Biochemist: The target is a TfoX C-terminal domain-containing protein from Alphaproteobacteria, possibly just one domain of it: MSDLETLPNIGKVLARRLQTAGIGSSAELRRLGDAAAFRRLRAVLPDDACVSTRLALAGAVRGVRWHDLDPALRQKLAAEAKAPS

Our ranked series of variants starts from this antibody Fv: VH: QVQLQQSGPRLVRPSQTLSLTCAISGDSISSSTASWSWIRQSPSRGLEWLGRTWRKDSWYNDYAVSVKSRITVNPDTSRNQFTLQLNSVTPEDTALYYCARTGGGGPYGSNTLFDYWGQGTLVTVSS VL: QSALTQPASVSGSPGQSITISCTGTSSDIGDEGGVNWYQQHPDKAPKVLLYEDSQRPSGVSSRFSGSKSGNTASLTISGLQAEDQADYHCSSLTIDAGFVFGGGTKLTVL

This is the structural model for those sequences.
């Protein structure tokens, strides 16, 4: 089990995706930041997973469940993740 | 009109590999906005998503944890189809198997919706 | 256990209204995409009934409506008819990008 899975919102699937994108630890994810991590993943994600992944990363970096993100931030990030790349 | 047509054997012996094919018409398997899934249904488990494939810069897969060690979903771009292989089957793999599409650009505009389904294939695993 | 809980069966008489619930367990159900509902008649593939909690596709009767409150989505069928006898499935995309289905509800029209 990678230490990525110790972060909120990150299970086995997202941890594997992060590792494949060169983000192998929680420390590395926090250094890179959620927005930059998402940009790496977006090019390969199926369209149905973009919003959920964006919110999961935002929560993970902030140490909170995605449900507990500031509602205005959650709405903004969801809208940006829906936009075509 | 998108249509998904399934084919494959209906009887498989325990320990063998279950193989099914889903042929796509009216869409391309290489669509960058779609993903292509296998789902099965049994009386005891209801509908169960198994895995999918999709195309971006390469081919990618996601698999359900329950079958991850035994499943492969492969595209065949030349025939515009995708396959399910489920290894080492047991009688618990007896189910009605469906292929299905998700993605943007479907008739409903929802990316999380299985908007087109194959006709279903009942696969029995027994000696 | 399924991440989405539905009653195993529901019954009603023609003309009545019935409601089928779909409850998430430990996470918010239907994050961005919401809860989707499928209707399945015997020997047929599931077909789209509702999406994004309450959106009704063209060709689906207005007798079908959906809502979501907290972690529970609801499908309501008003003016129940014999052809509504079917299985009903809810689904959602989880935060870890997996697809989950409820256990399914068999509706009997008496």
């Amino acid at each position: 089990m990678s230490d990525l899975e110790t972060l909120p919102n990150i299970g086995k699937v997202l941890a594997r995706r992060l590792q494949t994108a060169g983000i192998g630890s929680s420390a590395e994810l926090r250094r890179l930041g959620d927005a930059a991590a998402f940009r790496r993943l977006r090019a390969v994600l199926p369209d149905d997973a973009c919003v959920s992944t964006r919110l999961a990363l935002a929560g993970a970096v902030r140490g909170v469940r995605w449900h507990d993100l500031d509602p205005a931030l959650r709405q903004k990030l969801a809208a940006e993740a829906k936009a075509p790349s | 009109q998108v249509q998904l047509q399934q084919s494959g054997p209906r009887l498989v012996r325990p320990s063998q590999t279950l193989s099914l094919t889903c042929a796509i018409s009216g869409d391309s398997i290489s669509s960058s906005t779609a993903s292509w899934s296998w789902i099965r249904q049994s009386p005891s488990r209801g509908l169960e998503w198994l895995g999918r494939t999709w195309r971006k810069d390469s081919w990618y897969n996601d698999y359900a944890v329950s079958v991850k060690s035994r499943i492969t979903v492969n595209p065949d771009t030349s025939r515009n189809q995708f396959t399910l292989q489920l290894n080492s089957v047991t009688p618990e793999d007896t189910a009605l198997y469906y292929c299905a599409r998700t993605g943007g650009g479907g008739p409903y505009g929802s990316n999380t919706l299985f908007d087109y389904w194959g006709q279903g294939t009942l696969v029995t695993v027994s000696s | 256990q399924s991440a989405l809980t539905q009653p195993a069966s529901v019954s009603g008489s023609p003309g009545q209204s019935i409601t089928i619930s779909c409850t998430g367990t430990s996470s918010d159900i239907g994050d961005e995409g919401g809860v989707n509902w499928y209707q399945q008649h015997p020997d047929k593939a599931p077909k789209v009934l509702l999406y994004e909690d309450s959106q009704r596709p063209s060709g689906v009767s207005s007798r079908f409506s959906g809502s979501k409150s907290g972690n529970t989505a609801s499908l309501t069928i008003s003016g129940l008819q014999a052809e509504d006898q079917a299985d009903y499935h809810c689904s959602s995309l989880t935060i870890d990008a997996g697809f989950v289905f409820g256990g399914g509800t068999k509706l009997t029209v008496l």

Where does it sit?

Structural biologist: On a mostly helical surface, including the target's stretches from Asn9 to Arg17, Arg42 to Ala56, and Arg65 onward. Numbering is sequential along each chain, and I mark antibody residues VH or VL. The structures and every verdict on binding are computed, not measured.

Biochemist: I can only budget for improvements. Does methionine in place of VH Tyr60, which rests on target Val44, qualify?

Structural biologist: It doesn't; predicted binding goes down. No reliable pose emerges, but a flexible chain may be a poor substitute for the ring.

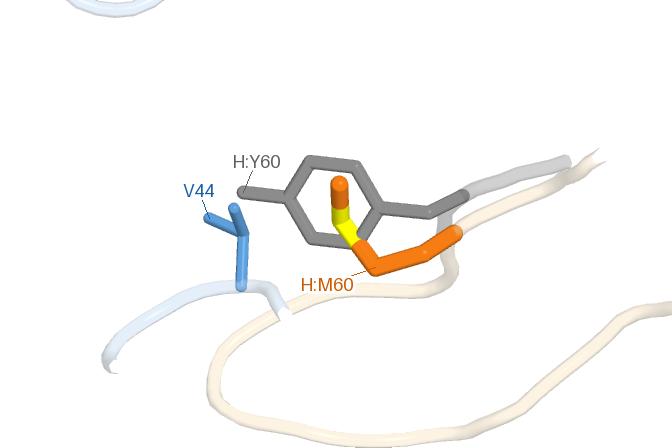
Methionine (orange) in place of VH Tyr60 (gray), with target Val44 (blue). These views use one predicted model apiece and draw its polar contacts as dashes; the description keeps to bonds found in a majority of the models.

Biochemist: VL Phe99 grazes target Asp48. What affinity change is expected with asparagine in its place?

Structural biologist: None to speak of. Asparagine makes no lasting contact, and VL Ile95 leaves target Ala56. The phenyl ring apparently contributes little here.

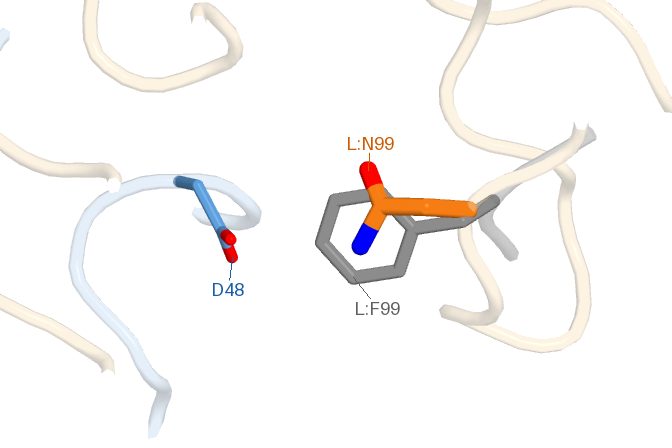
Asparagine in place of VL Phe99, with target Asp48.

Biochemist: Take proline in place of VH Trp54, and phenylalanine in place of both VL Leu93 and VL Asp96. The tryptophan hydrogen-bonds to target Val44's backbone and covers Leu45 and Pro46, the leucine skims target Asp48, Ala49 and Ser52, and the aspartate hydrogen-bonds to the target backbone at Val13 and Leu14. Where does this design stand?

Structural biologist: Behind the start in predicted binding, with no dependable pose. Losing those hydrogen bonds could matter, but the mutations' effects can't be separated.

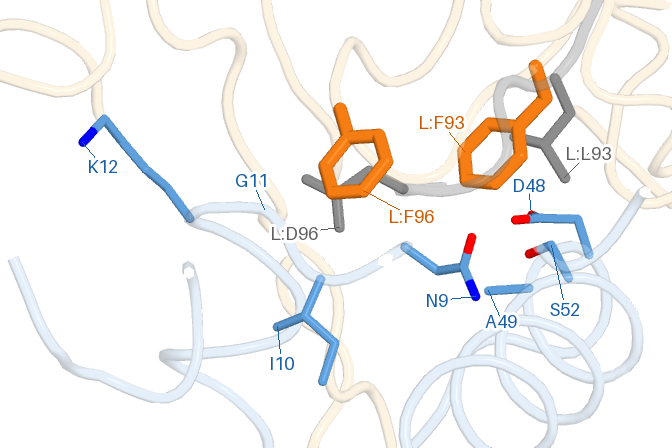
Phenylalanine in place of VL Asp96 and VL Leu93, overlaid on the earlier pose, with target Asn9 to Lys12, Asp48, Ala49 and Ser52.

Biochemist: VL Asp28 lies against target Trp66. Could asparagine in its place cost some grip?

Structural biologist: No, the modelled grip stays as before. That contact fades while VL Glu32 trades target Val51 for Leu55 and Arg74, perhaps compensating. The start remains the current lead.

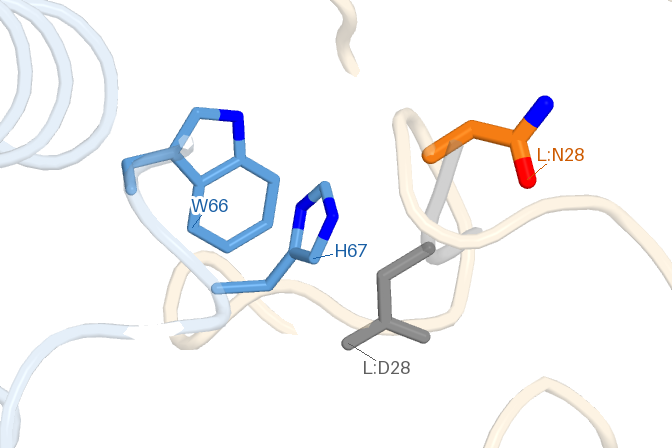
Asparagine in place of VL Asp28, with target Trp66 and His67.

Biochemist: True or false: tryptophan in place of VL Gly33, which has no stable contact, would favor binding.

Structural biologist: True, by prediction, and it becomes the current lead. The indole lies against target Ser52 and Trp66, probably filling space that glycine leaves empty. VH Thr102 meets target Asp48, and VL Glu32 again moves to target Leu55 and Arg74.

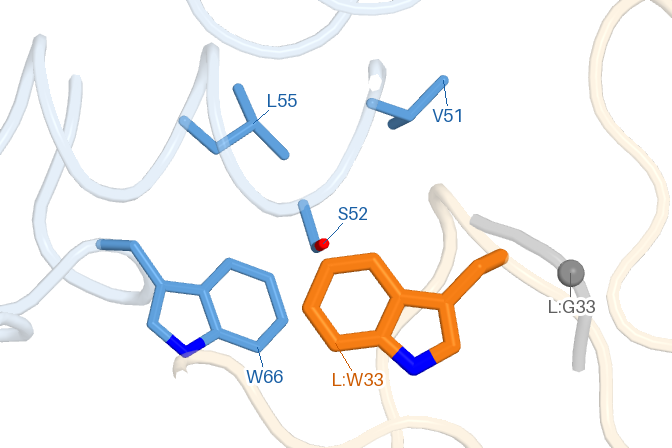
Tryptophan in place of VL Gly33, with target Val51, Ser52, Leu55 and Trp66.

Biochemist: Next are glutamate in place of VH Ser32, isoleucine in place of VH Tyr60 and proline in place of VL Ala97. On the target, the serine brushes Asp47, the tyrosine meets Val44, and the alanine skims residues including Val13 and Arg17. Is this worth my budget?

Structural biologist: No; predicted binding drops sharply, and the pose is uncertain. Charge repulsion, the lost ring or a proline-constrained loop could each contribute.

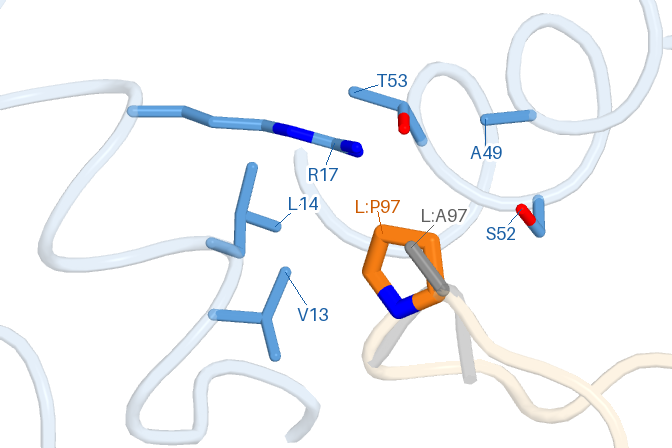
Proline in place of VL Ala97, with target Val13, Leu14, Arg17, Ala49 and Ser52.

Biochemist: What affinity change is expected from glycine in place of VL Asp31, which just reaches target Arg74?

Structural biologist: An increase in predicted affinity, so we keep it. Glycine only grazes target Trp66 and Arg74, but the VL Gly30 backbone now hydrogen-bonds to that arginine, suggesting a loop freer to settle. VH Thr112 gains target Asp48 and VL Leu93 gains target Ala49, while VL Glu32 loses target Leu55.

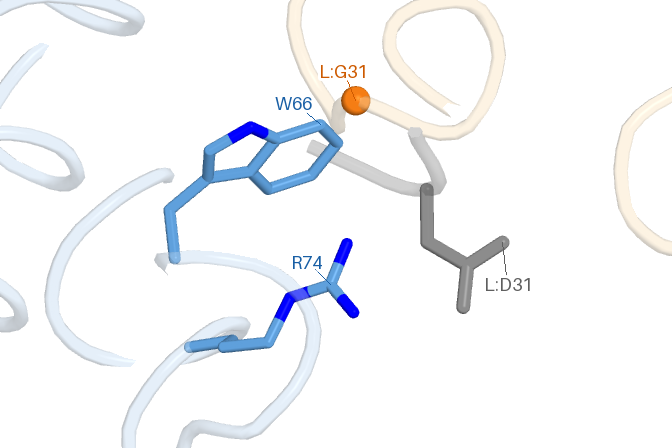
Glycine in place of VL Asp31, with target Trp66 and Arg74 and the old binder overlaid on the new pose.

Biochemist: Consider alanine in place of VH Thr33, phenylalanine in place of VL Gly31 and valine in place of VL Trp33. The threonine brushes target Asp47, the glycine has those light contacts, and the tryptophan now covers target Val51, Ser52, Leu55 and Trp66. Where does this stand?

Structural biologist: Behind the current lead, as computed. Phenylalanine reaches target His67 and alanine changes little, but valine keeps only target Val51, and the VL Gly30 hydrogen bond goes. Reduced packing and a stiffer loop are both plausible causes.

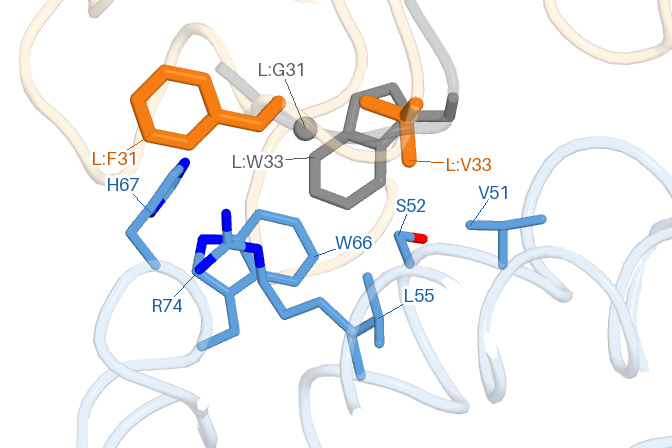
Valine in place of VL Trp33 and phenylalanine in place of VL Gly31, with target Val51, Ser52, Leu55, Trp66 and His67.

Biochemist: VL Ala97 lightly contacts target Arg17 and Ala49. Could serine in its place loosen the grip?

Structural biologist: No, the predicted grip tightens, making this the current lead. Serine hydrogen-bonds to target Arg17, which seems to outweigh the contacts VH Asn111 and VL Phe99 lose around target Asp48.

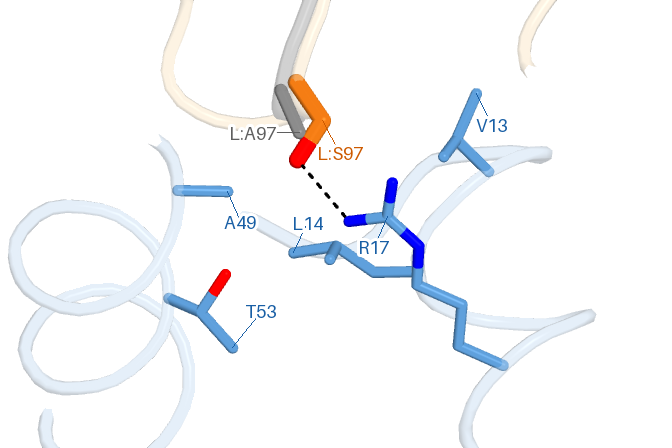
Serine in place of VL Ala97, with target Val13, Arg17 and Ala49.

Biochemist: VH Arg52 rests on target Pro46 and pairs with Asp48, though near the like charge of Arg17. VL Asp28 and VL Gly30 skim target Trp66. True or false: serine, lysine and leucine in their respective places would favor binding.

Structural biologist: False; they are predicted to disfavor it strongly, leaving no credible pose. The lost salt bridge is one suspect, though no mutation is isolated.

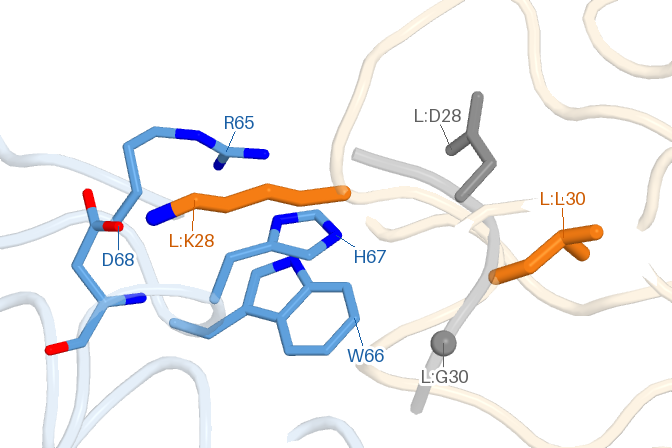
Lysine in place of VL Asp28 and leucine in place of VL Gly30, overlaid on the earlier pose, with target Arg65 to Asp68.

Biochemist: Now arginine in place of VH Ser110, aspartate in place of VL Ser26 and leucine in place of VL Gly98. The first serine grazes target Asp47 and Asp48; the others lack steady contacts. Does this qualify for my budget?

Structural biologist: It qualifies; computed binding goes up, and all three carry forward. Arginine forms a salt bridge with target Asp47 and hydrogen-bonds to the backbone of Ala81 and Ala83, despite the target's nearby Arg42. Aspartate pairs with target Arg65, leucine meets target Val13, and VL Glu52 gains a salt bridge to target Lys82. Matching charges probably help, but the credit belongs to the set.

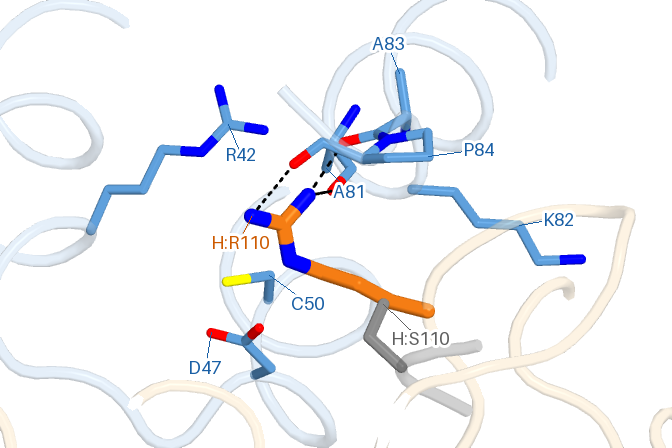
Arginine in place of VH Ser110, with target Arg42, Asp47, Cys50 and Ala81 to Pro84.

Biochemist: What change is expected with isoleucine in place of VH Arg110, serine in place of VL Asp26, and valine in place of VH Thr112, which leans on target Asp48?

Structural biologist: A large decrease in predicted affinity, with no trustworthy pose. Removing the partners of target Asp47 and Arg65 is a likely reason, and valine also lacks threonine's hydroxyl.

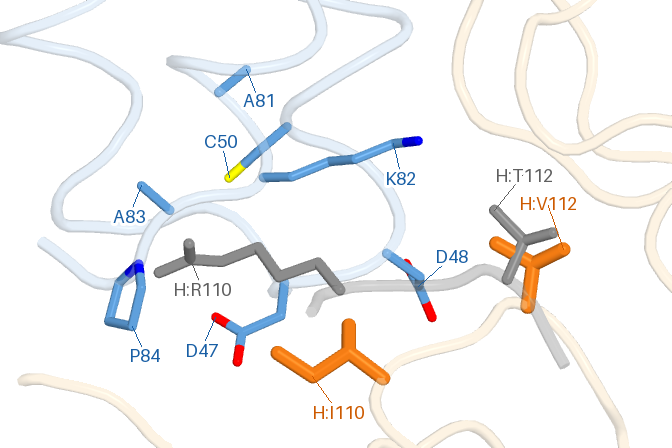
Isoleucine in place of VH Arg110 and valine in place of VH Thr112, with target Asp47, Asp48, Cys50 and Lys82.

Biochemist: Take asparagine in place of VH Thr33, aspartate in place of VH Arg110 and aspartate in place of VL Glu32. The threonine brushes target Asp47, the arginine pairs with it, and the glutamate pairs with target Arg74. Where does this design stand?

Structural biologist: Far behind the current lead in the predictions. The pose shifts, and none of the new residues holds a contact. Target Asp47 may repel the acid at VH 110, and the shorter one at VL 32 may fall short of its partner.

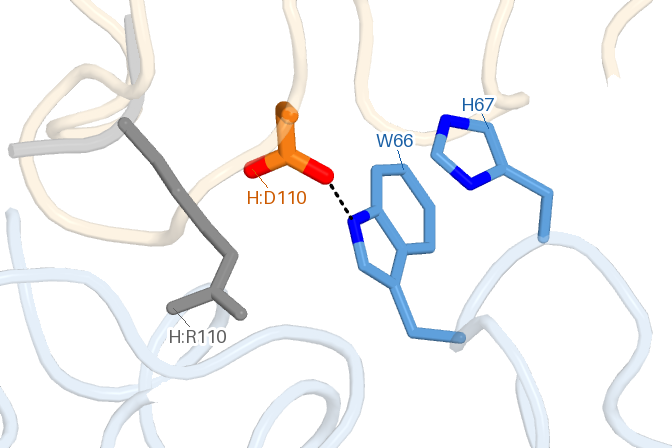
Aspartate in place of VH Arg110, with target Trp66 and His67 and the old binder overlaid on the new pose.

Biochemist: VH Ser35 hydrogen-bonds to target Asp48. Could arginine in its place cost some grip?

Structural biologist: Yes, the modelled grip loosens greatly, and no pose is convincing. The charge looks suitable, but arginine probably cannot fit where serine does.

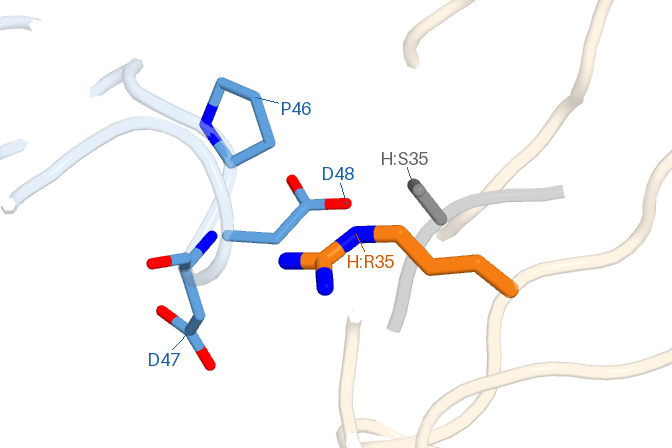
Arginine in place of VH Ser35, with target Pro46, Asp47 and Asp48.

Biochemist: True or false: phenylalanine in place of VH Arg110, the partner of target Asp47, would favor binding.

Structural biologist: False; predicted binding suffers badly, and the pose is unresolved. This mutation isolates the position, suggesting that bulk cannot replace arginine's charge and hydrogen bonds.

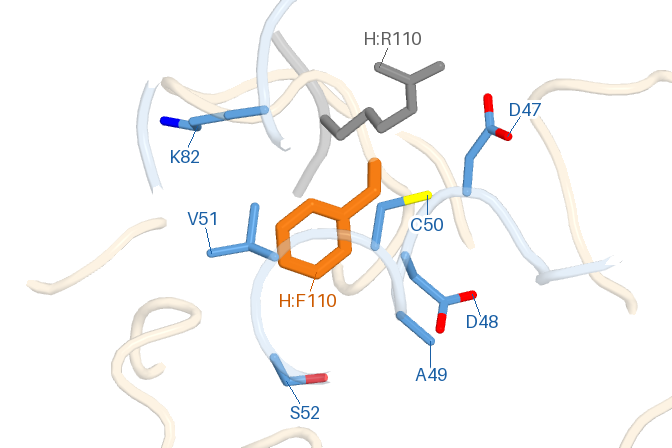
Phenylalanine in place of VH Arg110, overlaid on the earlier pose, with target Asp47 to Ser52 and Lys82.

Biochemist: Does tryptophan in place of VH Tyr60, still against target Val44, earn a share of my budget?

Structural biologist: It doesn't; computed binding is flat, so tyrosine stays. Tryptophan keeps target Val44 and adds Thr20. Given the methionine result, an aromatic ring seems to be what counts.

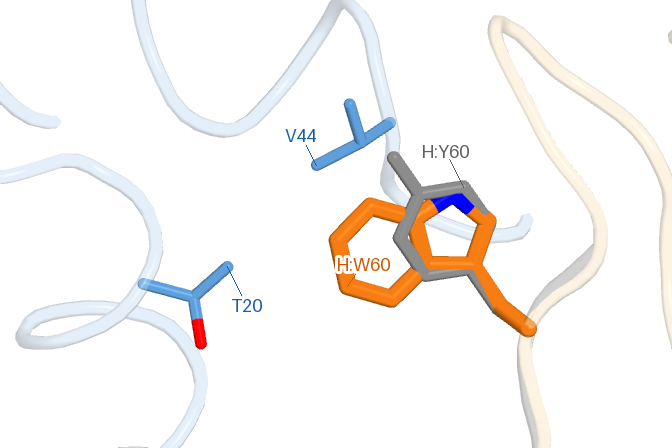
Tryptophan in place of VH Tyr60, with target Thr20 and Val44.

Biochemist: VL Ile95 nestles against target Asn9, Ala56 and Trp66. What is expected with lysine in its place?

Structural biologist: A large drop in predicted affinity. Lysine keeps only target Asn9, and VL Ser97 switches its hydrogen bond from target Arg17 to Ser52. A charge probably suits this nonpolar patch poorly.

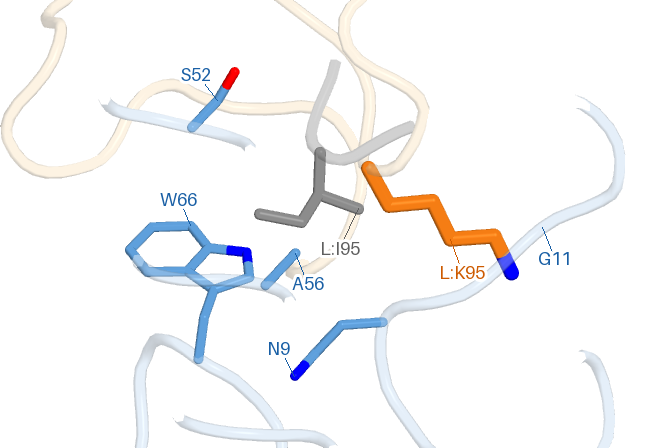
Lysine in place of VL Ile95, with target Asn9, Ser52, Ala56 and Trp66.

Biochemist: Which design comes out best?

Structural biologist: The one carrying VH Arg110 with VL Asp26, Gly31, Trp33, Ser97 and Leu98. It is predicted to bind far better than the start, with a confidently modelled interface: VH: QVQLQQSGPRLVRPSQTLSLTCAISGDSISSSTASWSWIRQSPSRGLEWLGRTWRKDSWYNDYAVSVKSRITVNPDTSRNQFTLQLNSVTPEDTALYYCARTGGGGPYGRNTLFDYWGQGTLVTVSS VL: QSALTQPASVSGSPGQSITISCTGTDSDIGGEWGVNWYQQHPDKAPKVLLYEDSQRPSGVSSRFSGSKSGNTASLTISGLQAEDQADYHCSSLTIDSLFVFGGGTKLTVL

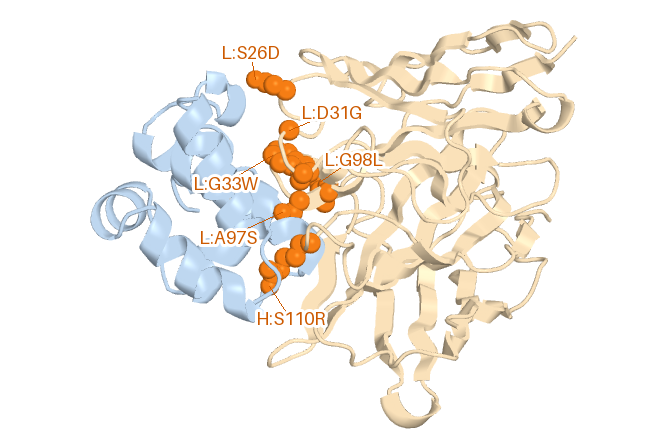
The final complex, with the target pale blue, the binder pale orange and side chains that differ from the start as orange spheres.

Biochemist: What does this target want from a binder?

Structural biologist: Around target Asp47 and Asp48, the predictions favor positive charges, most clearly VH Arg110, alongside VH Arg52 and Lys56, with small hydroxyl residues at VH 35, 102 and 112. They favor an aromatic ring at VH 60 against target Val44, next to VH Trp54, and nonpolar bulk from VL Trp33 and Ile95 around target Trp66, with flexible glycine at VL 31.

In the best model, the acids VL Asp26, Glu32 and Glu52 meet target Arg65, Arg74 and Lys82. VL Asp96 holds the target backbone from Gly11 to Leu14, while VL Ser97 and VH Asp62 engage target Arg17, though several of these positions never change alone. The predictions argue against crowding VH 35, charging VL 95, removing the ring at VH 60, or putting a nonpolar or acidic residue at VH 110.